The target is an antibiotic biosynthesis monooxygenase from Novosphingobium.

Target sequence: MHPVFVTLELHFAPGTMETFLTQLPGILEETRRTDGFVAISAHRHHEDADRLILSEQWHSALAYQTYLQSRIVSGLFTDLSKLLVAEPRIDIWQPAHLTVTAPVD

Starting nanobody, numbered sequentially along its chain: QVQLVESGGGLVQAGASLRLSCAASGSFLPGAISVMGWYRQAPGKQRELVAAILLDDGETNYADSVKGRFTISRDRAKNMVYLQMNSLKPEDTAVYYCNFVQTRGRFISNSWGQGTQVTVSS

Folding the sequences together gives this model.
Amino acid sequence: MHPVFVTLELHFAPGTMETFLTQLPGILEETRRTDGFVAISAHRHHEDADRLILSEQWHSALAYQTYLQSRIVSGLFTDLSKLLVAEPRIDIWQPAHLTVTAPVD
Amino acid sequence: QVQLVESGGGLVQAGASLRLSCAASGSFLPGAISVMGWYRQAPGKQRELVAAILLDDGETNYADSVKGRFTISRDRAKNMVYLQMNSLKPEDTAVYYCNFVQTRGRFISNSWGQGTQVTVSS
């Protein structure tokens, strides 16, 4: 099992991001109970108000891809695509085994 | 474009075994993360995951309802995936679909087979 980091980049049609963000907590209630889920956070692009990134941790690439497939089967991915002006970009990253944080005390 | 052909379905009695096969052919995305798996759909129910395998390293995942009874395996040289189904129960009755997903950046390739019926009588 090799943990992975996943980035999902979304580019929304004007005015549609807030529709998605309103729905997202409910979507993520199911996600957080999925086998292999670790964490997810969302960040807005600093300059482009219609761009969002989801940063995700999963216990393995297989766990993430199984989850992605479940969202495709349920129709959620199709519903999301209706809000976008470009295809979602998904990248799956393996650890480079380097983490540095600010000093604590 | 990947084409998937399933085989091995049929009618069996409870407690029996079946082995499903899925052959993948066509144009594969080079360098993509690739997962093959089996889903099933019973009448009136949603399609659900049965088992999946990551093609590069052979990592597997199973639905709780089949753990210990079903085994997914792959033959990388032949682009085949298999589902060995042991100790079959009437609730395993469904159409079984082979699935192949490849992901690389903006490219998501998702292919389904036509399905093979598995019927388990009591």
């Amino acid at each position: 099992m090799h943990p992975v980091f996943v980035t999902l980049e979304l580019h929304f049609a004007p005015g549609t991001m807030e529709t998605f963000l309103t729905q997202l907590p409910g979507i993520l209630e199911e996600t957080r109970r999925t086998d292999g889920f670790v964490a997810i956070s969302a960040h807005r692009h600093h300059e482009d108000a219609d761009r969002l990134i989801l940063s995700e941790q999963w216990h393995s690439a297989l766990a993430y891809q199984t989850y992605l497939q479940s969202r495709i089967v349920s129709g959620l991915f199709t519903d999301l695509s209706k809000l976008l002006v470009a295809e979602p970009r998904i990248d799956i990253w393996q650890p480079a085994h380097l983490t540095v944080t600010a000093p604590v005390d | 474009q990947v084409q998937l052909v399933e085989s091995g379905g049929g009618l069996v009695q409870a407690g029996a075994s079946l082995r499903l096969s899925c052959a993948a052919s066509g144009s594969f995305l080079p360098g993509a993360i690739s997962v093959m798996g089996w889903y099933r759909q019973a009448p009136g129910k949603q399609r659900e995951l049965v088992a999946a395998i990551l093609l590069d390293d052979g990592e597997t995942n199973y639905a709780d309802s089949v753990k210990g009874r079903f085994t997914i395996s792959r033959d990388r040289a032949k682009n085949m995936v298999y589902l060995q189904m042991n100790s079959l129960k009437p609730e395993d009755t469904a159409v079984y679909y082979c699935n192949f997903v490849q992901t690389r950046g903006r490219f998501i390739s998702n292919s389904w087979g036509q399905g093979t019926q598995v019927t388990v009588s009591s």

All structures and binding effects here were computed rather than measured, and the predictions may be mistaken.

## Step 1: CDR3

Val101Thr/Gly105Glu was predicted to be deleterious, and the starting design remained the parent sequence. Val101 had only grazed target Gln65 and Gln69, while Gly105 had made a backbone-to-backbone hydrogen bond with target Ile90, in a strand. The variant could not be placed reliably on the target, so its contacts offered no explanation.

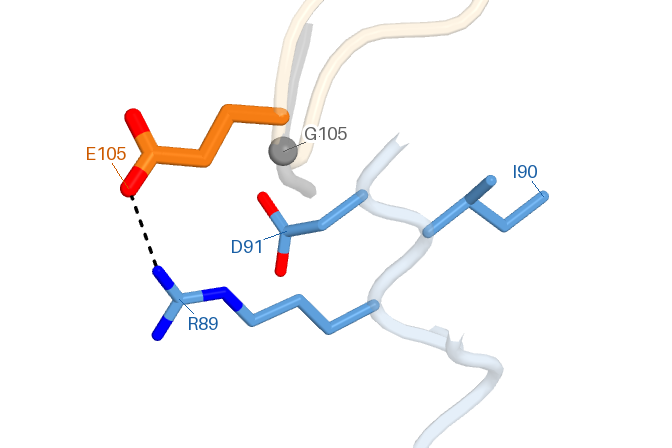
Gly105Glu near target Arg89, Ile90 and Asp91, with the old side chain in gray, the new one in orange and target residues in blue. Here and below, any dashes link polar atoms that lie close in one sampled model; the text counts only contacts that most of the models share.

## Step 2: CDR2 and CDR3

Asn61Glu/Gly105Leu/Arg106Asn scored below the parent sequence and was dropped. Binder Asn61 had rested against target Leu62, and Arg106 had lain along target Arg89 while hydrogen bonding to the target's Glu87 backbone. Again no dependable pose emerged. Both variants so far had replaced Gly105, suggesting that a side chain was unwelcome there.

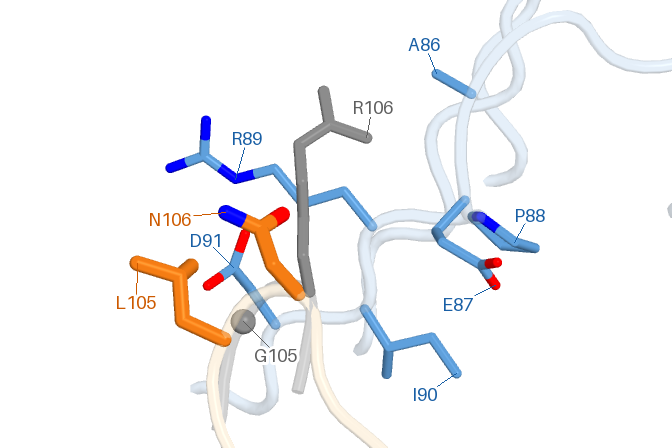
Arg106Asn and Gly105Leu beside target residues Ala86 to Asp91.

## Step 3: CDR1 and CDR3

Ile33Leu/Thr103Asn/Arg106Ile gave a predicted gain and became the parent sequence. Arg106 had held its positive charge close to that of target Arg89. Isoleucine kept that contact without the repulsion, a plausible benefit despite losing the hydrogen bond to target Glu87.

Leu33 touched target Ala61 in place of Gln65 and Ile92. Asn103 only brushed the surface, where threonine had bonded to target Gln65 and met Ile90. Binder Asn61 also gained a hydrogen bond to target Thr66. No single substitution could be given the credit.

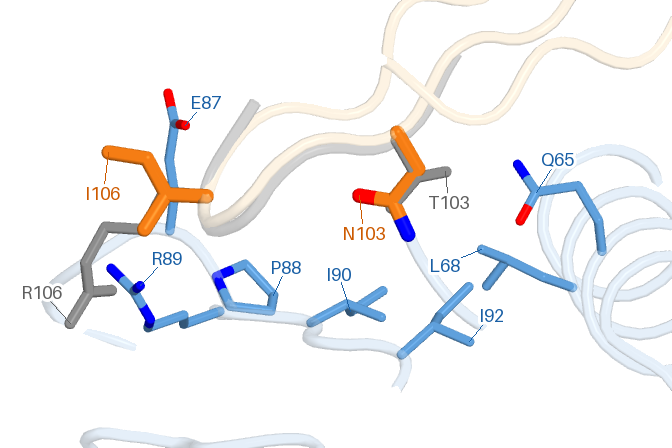
Arg106Ile and Thr103Asn with target Gln65, Leu68, Glu87, Arg89 and Ile90.

## Step 4: CDR2

Ala52Ser/Leu54Glu brought a large predicted loss and was discarded. In the parent sequence, both residues lightly touched target Leu62, and Ala52 also Thr66. The variant had no trustworthy pose, and such faint contacts hardly explained the loss, although polar groups may have been costly beside an exposed leucine.

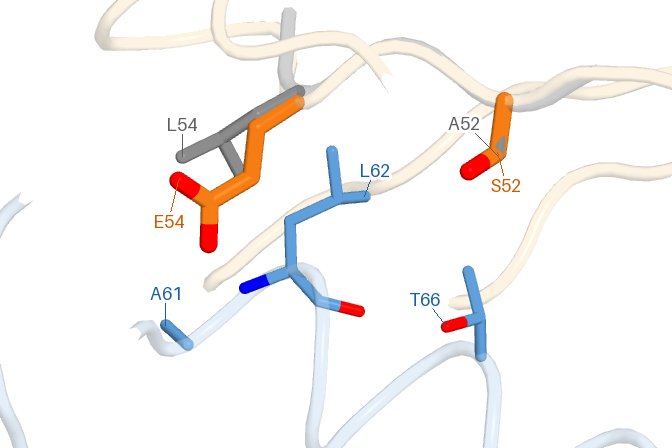
Ala52Ser and Leu54Glu, overlaid on the earlier design's pose, near target Ala61, Leu62 and Thr66.

## Step 5: CDR3

Val101Leu/Ile108Val was predicted to be strongly beneficial and was carried forward. Valine at 101 had reached only target Gln65. The longer leucine spread across Gln65, Leu68, Gln69 and Ile72 on the target helix, and its backbone hydrogen bonded to Gln65. Val108 gave up isoleucine's contact with target Ile90 and just skimmed Ile72.

Elsewhere, the Leu33 backbone bonded to target Gln65 and Ile106 reached target Glu87, while binder Asn61 lost its bond to Thr66. Better nonpolar coverage of the helix was the likeliest explanation, though Leu101 was not tested alone.

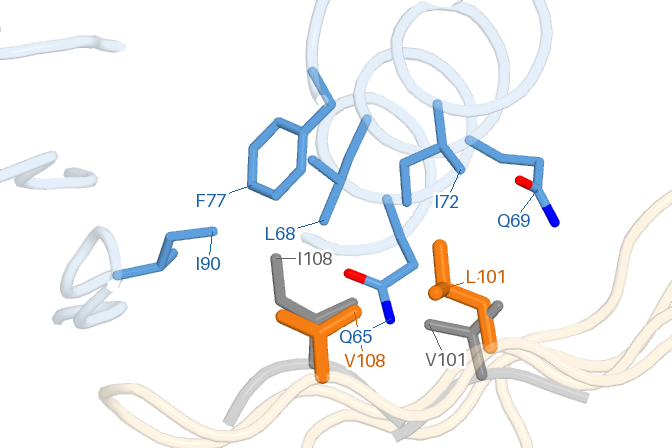
Val101Leu and Ile108Val with target Gln65, Leu68, Gln69, Ile72, Phe77 and Ile90.

## Step 6: CDR1 and CDR3

Leu33Tyr/Asn99Met scored below the parent sequence, which was retained. Tyrosine kept leucine's contacts with target Ala61 and Ile92 and the backbone bond to Gln65, and added a hydrogen bond to Gln94, but no longer nestled against Gln65. Methionine could lean on target Gln69 but not replace the hydrogen bond from Asn99. Leu101 also lost its bond to target Gln65 and its contact with Ile72, so the new bond apparently did not repay the losses along the helix.

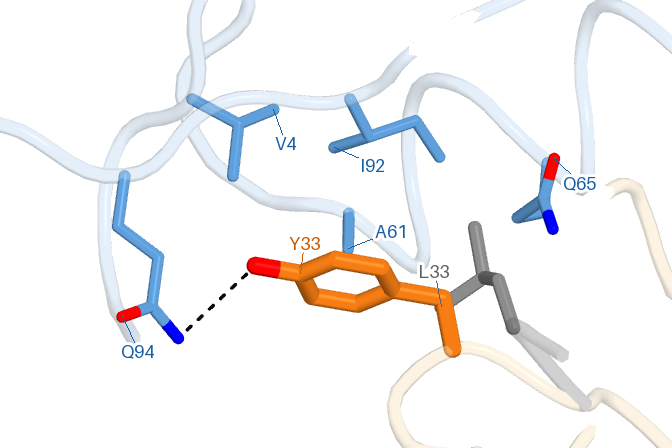
Leu33Tyr with target Val4, Ala61, Gln65, Ile92 and Gln94.

## Step 7: CDR1 and CDR3

Val35Gln/Leu101Tyr produced a large predicted loss and was set aside. Gln35 preserved valine's contacts with target Leu62 and Gln65 and added a hydrogen bond to the latter. Tyr101, however, met only target Gln65 and Leu68, losing Gln69, Ile72 and the backbone bond. Leu33 also came away from target Ala61 and Gln65. The larger side chains probably kept the binder from seating closely on the helix.

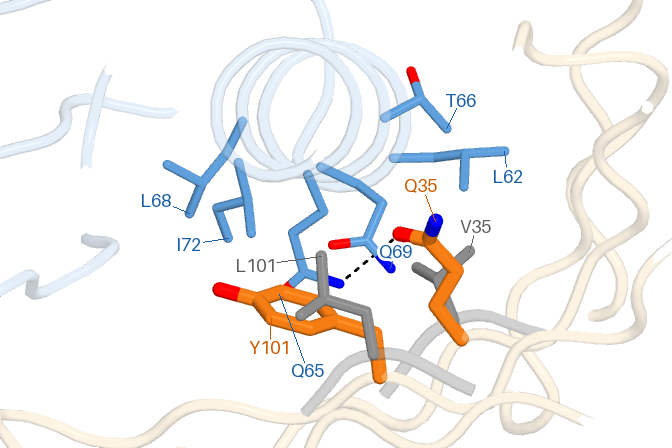
Leu101Tyr and Val35Gln with target Leu62, Gln65, Thr66, Leu68, Gln69 and Ile72.

## Step 8: CDR1 and CDR3

Val35Tyr/Gly105Trp scored far below the parent sequence and was not kept. Locally, both residues added contacts. Tyr35 reached target Thr66 as well as Leu62 and Gln65, while Trp105 retained the backbone bond to target Ile90, lay against Arg89 and hydrogen bonded to Asp91. Yet Leu33 lost its hold on target Ala61 and Gln65, as in step 7. Both variants had enlarged residue 35, suggesting that bulk there displaced its CDR1 neighbor.

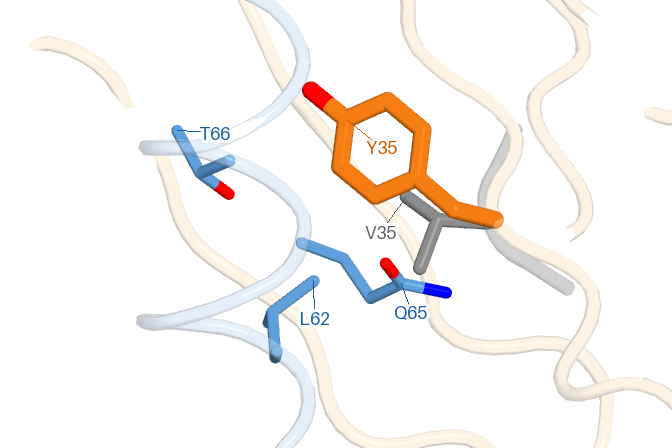
Val35Tyr with target Leu62, Gln65 and Thr66.

## Step 9: CDR3

Leu101Gln/Asn103Asp was predicted to be strongly deleterious, leaving the parent sequence unchanged. Leu101 had covered the target helix, and Asn103 had hydrogen bonded to target Gln65 in the parent's model. No reliable complex was obtained. Glutamine may have been too polar for target Leu68 and Ile72, and aspartate put a charge where a neutral amide had been.

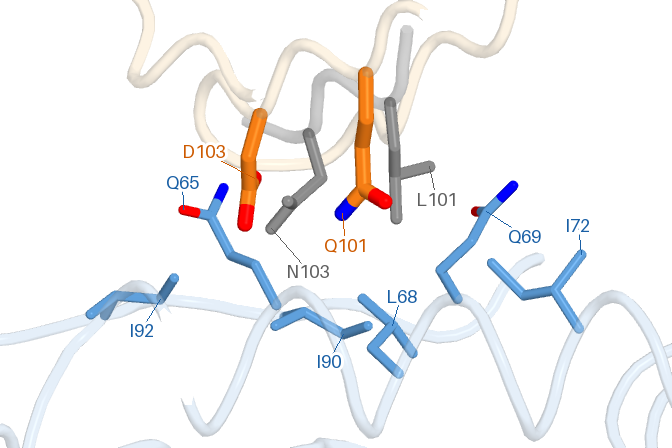
Leu101Gln and Asn103Asp with target Gln65, Leu68, Gln69, Ile72, Ile90 and Ile92.

## Step 10: CDR1 and CDR3

Val35Ala/Asn110Asp scored above the parent sequence and replaced it. Alanine kept the contact with target Gln65 but lost Leu62. Asp110 preserved asparagine's hydrogen bond to target Gln69 and fitted more closely against it, a carboxylate being a good acceptor for a glutamine amide.

Leu54 now reached target Ala61, Asn99 settled against Gln69 and Asn103 met Leu68, although Leu101 lost Ile72. A smaller residue 35 may have let its neighbors approach, consistent with steps 7 and 8, but its effect could not be separated from that of Asp110.

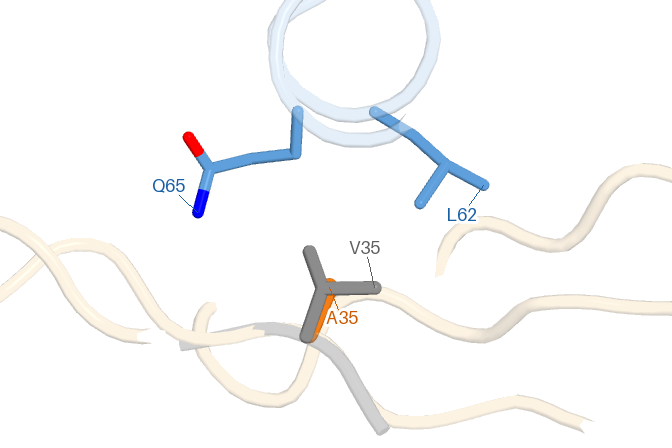
Val35Ala with target Leu62 and Gln65.

## Step 11: CDR2 and CDR3

Asn61Trp/Gly105Ile led to a large predicted loss and was dropped. Trp61 touched target Thr66 in addition to Leu62. Ile105 lost the backbone bond to target Ile90 and lay instead against Phe77 and Pro88. The binder shifted, with Leu33 and Ala35 leaving target Gln65 and Leu54 leaving Ala61. New nonpolar contacts apparently could not compensate for losing the original alignment.

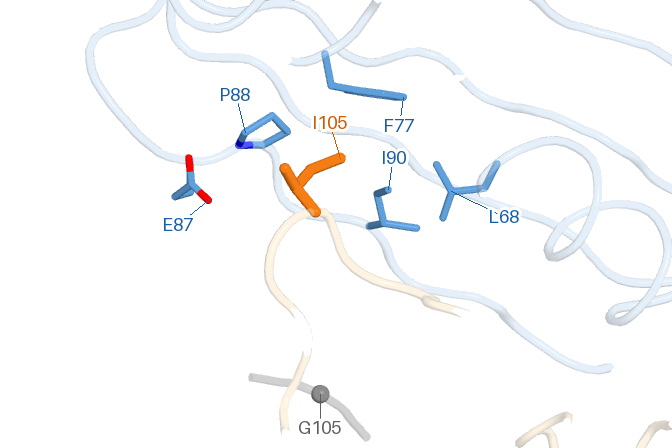
Gly105Ile, with the old binder overlaid on the new pose, near target Leu68, Phe77, Glu87, Pro88 and Ile90.

## Step 12: CDR1, CDR2 and CDR3

Ser34Ala/Glu59Lys/Gly105Glu scored far below the parent sequence, which stayed in place. Ser34 had only brushed target Gln65, whereas Glu59 had hydrogen bonded to target Ser60 and touched Leu62. The variant could not be positioned with confidence. Reversing the charge at 59 may have broken that bond, but Gly105Glu, shared with step 1, was also suspect.

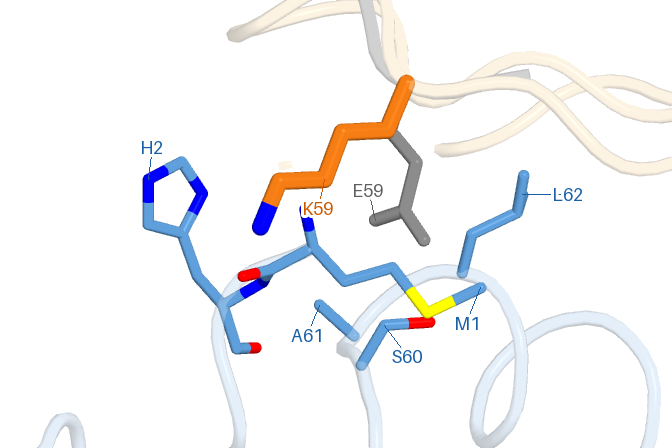
Glu59Lys, overlaid on the earlier design's pose, near target Met1, His2, Ser60, Ala61 and Leu62.

## Step 13: CDR1, CDR2 and CDR3

Leu33Ile/Leu54Glu/Arg104Ser was predicted to be strongly deleterious and was discarded. Ile33 still met target Gln65 and Ile92, and Glu54 still met Leu62, but both lost target Ala61. Ser104 made no lasting contact where arginine had grazed target Ile90. Ala35 and Asn103 also came away from the helix. Together with step 4, this suggested that the nonpolar target Ala61 and Leu62 were poor partners for a charge at 54.

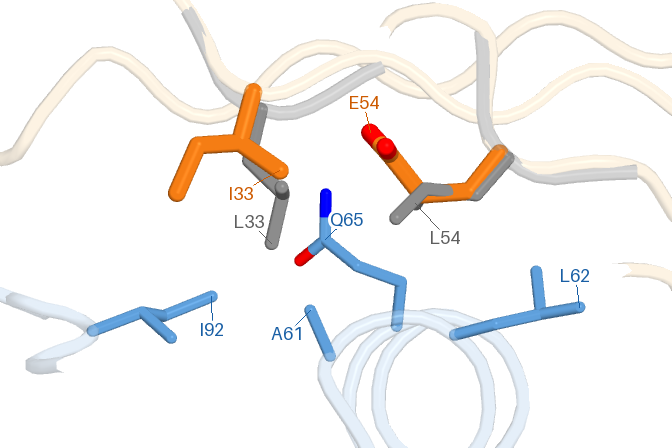
Leu33Ile and Leu54Glu with target Ala61, Leu62, Gln65 and Ile92.

## Step 14: CDR1 and CDR3

Ala35His/Phe100Asn gave a predicted loss and was not retained. Histidine kept the contact with target Gln65 and hydrogen bonded to Thr66, but framework Leu49 lost Thr66, Leu101 lost Gln65 while regaining Ile72, and Asn103 lost Leu68. Once more, a larger residue 35 seemed to gain contacts at its neighbors' expense. Phe100 had only skimmed target Gln69 and Asn100 made no steady contact, so any effect there was probably indirect.

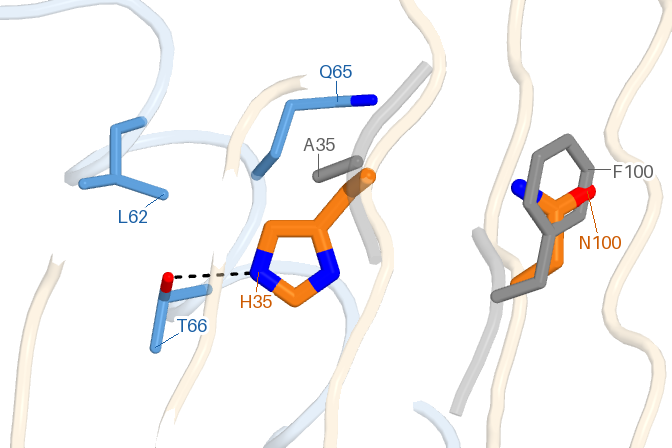
Ala35His and Phe100Asn near target Leu62, Gln65 and Thr66.

## Step 15: CDR3

Phe100Arg/Asn103Val scored below the parent sequence and was set aside. Valine touched target Ile90 but gave up asparagine's hydrogen bond to Gln65 and contact with Leu68. Arg100 made no steady contact, and Asp110 and Trp112 loosened against target Gln69. The missing hydrogen bond could account for the loss, as could a role for Phe100 in supporting the binder's own loop.

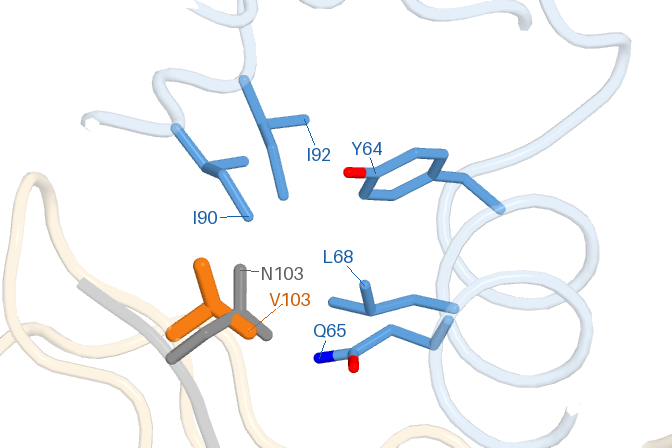
Asn103Val with target Tyr64, Gln65, Leu68, Ile90 and Ile92.

## Step 16: CDR2 and CDR3

Glu59Pro/Gly105Arg resulted in a large predicted loss and was dropped. Proline lost the hydrogen bond to target Ser60 and most of the contact with Leu62, and Ala35 left target Gln65. Arg105 kept the backbone bond to target Ile90 but placed a positive charge beside Arg89, the kind of pairing removed in step 3. Both substitutions plausibly contributed.

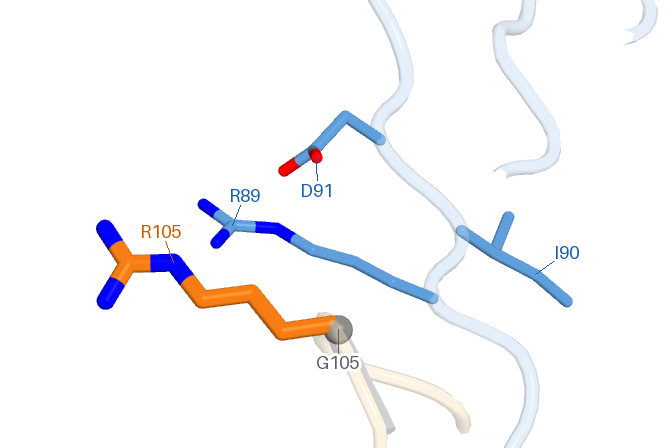
Gly105Arg with target Arg89, Ile90 and Asp91.

## Step 17: CDR2 and CDR3

Leu54Lys/Leu101Ser/Ile106Thr scored far below the parent sequence and was not adopted. The original residues had covered target Ala61 and Leu62, the helix from Gln65 to Gln69, and Glu87 and Arg89, respectively. No dependable pose was found, perhaps because these separate patches all lost their nonpolar partners at once.

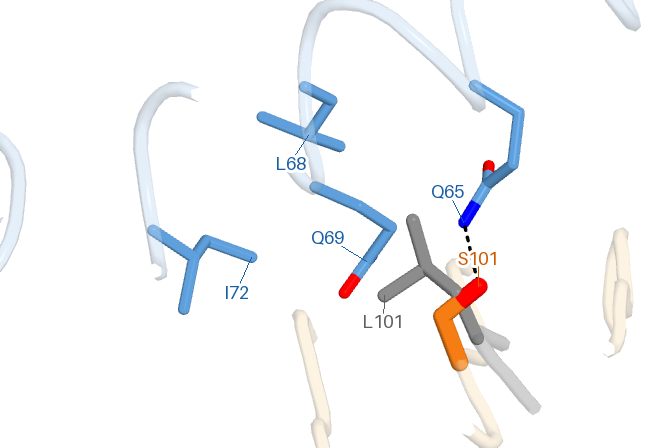
Leu101Ser with target Gln65, Leu68, Gln69 and Ile72.

## What the predictions favored

The best design came from step 10 and carried Ile33Leu/Val35Ala/Val101Leu/Thr103Asn/Arg106Ile/Ile108Val/Asn110Asp. It scored far above the starting nanobody, with a confidently modelled interface.

Final sequence: QVQLVESGGGLVQAGASLRLSCAASGSFLPGALSAMGWYRQAPGKQRELVAAILLDDGETNYADSVKGRFTISRDRAKNMVYLQMNSLKPEDTAVYYCNFLQNRGIFVSDSWGQGTQVTVSS

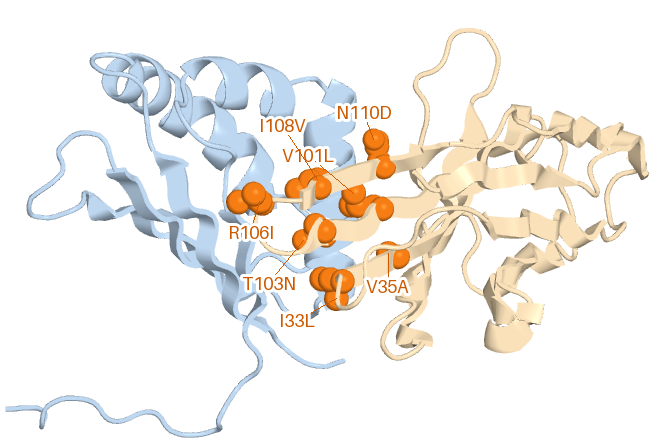
The final complex, with the target in pale blue, the binder in pale orange and side chains that differ from the start as orange spheres.

Target Gln65 and Gln69 were central, and the predictions favored meeting them with both hydrogen bonds and close nonpolar contact. Gln65 bonded to binder Asn103 and the Leu33 backbone. Gln69 bonded to Asn99 and Asp110 and was flanked by framework Tyr39 and Trp112. Leu101 bridged both glutamines and target Leu68, and variants with polar or aromatic residues there scored lower.

Around this center, the predictions favored aliphatic side chains: Leu33 against target Ala61 and Ile92, Leu54 against Ala61 and Leu62, Ile106 along Arg89, and Val108 against Phe77. They also favored a small residue at 35, glutamate at 59 to bond with target Ser60, and glycine at 105 for the backbone pairing with target Ile90.

The changes to avoid, according to these predictions, were bulk at binder position 35, a charge at 54, any of the side chains tried at 105, and positive charge beside target Arg89. Because substitutions always came in groups, these preferences remain inferences. An added contact was a poor guide when neighboring residues lost their hold on the target helix.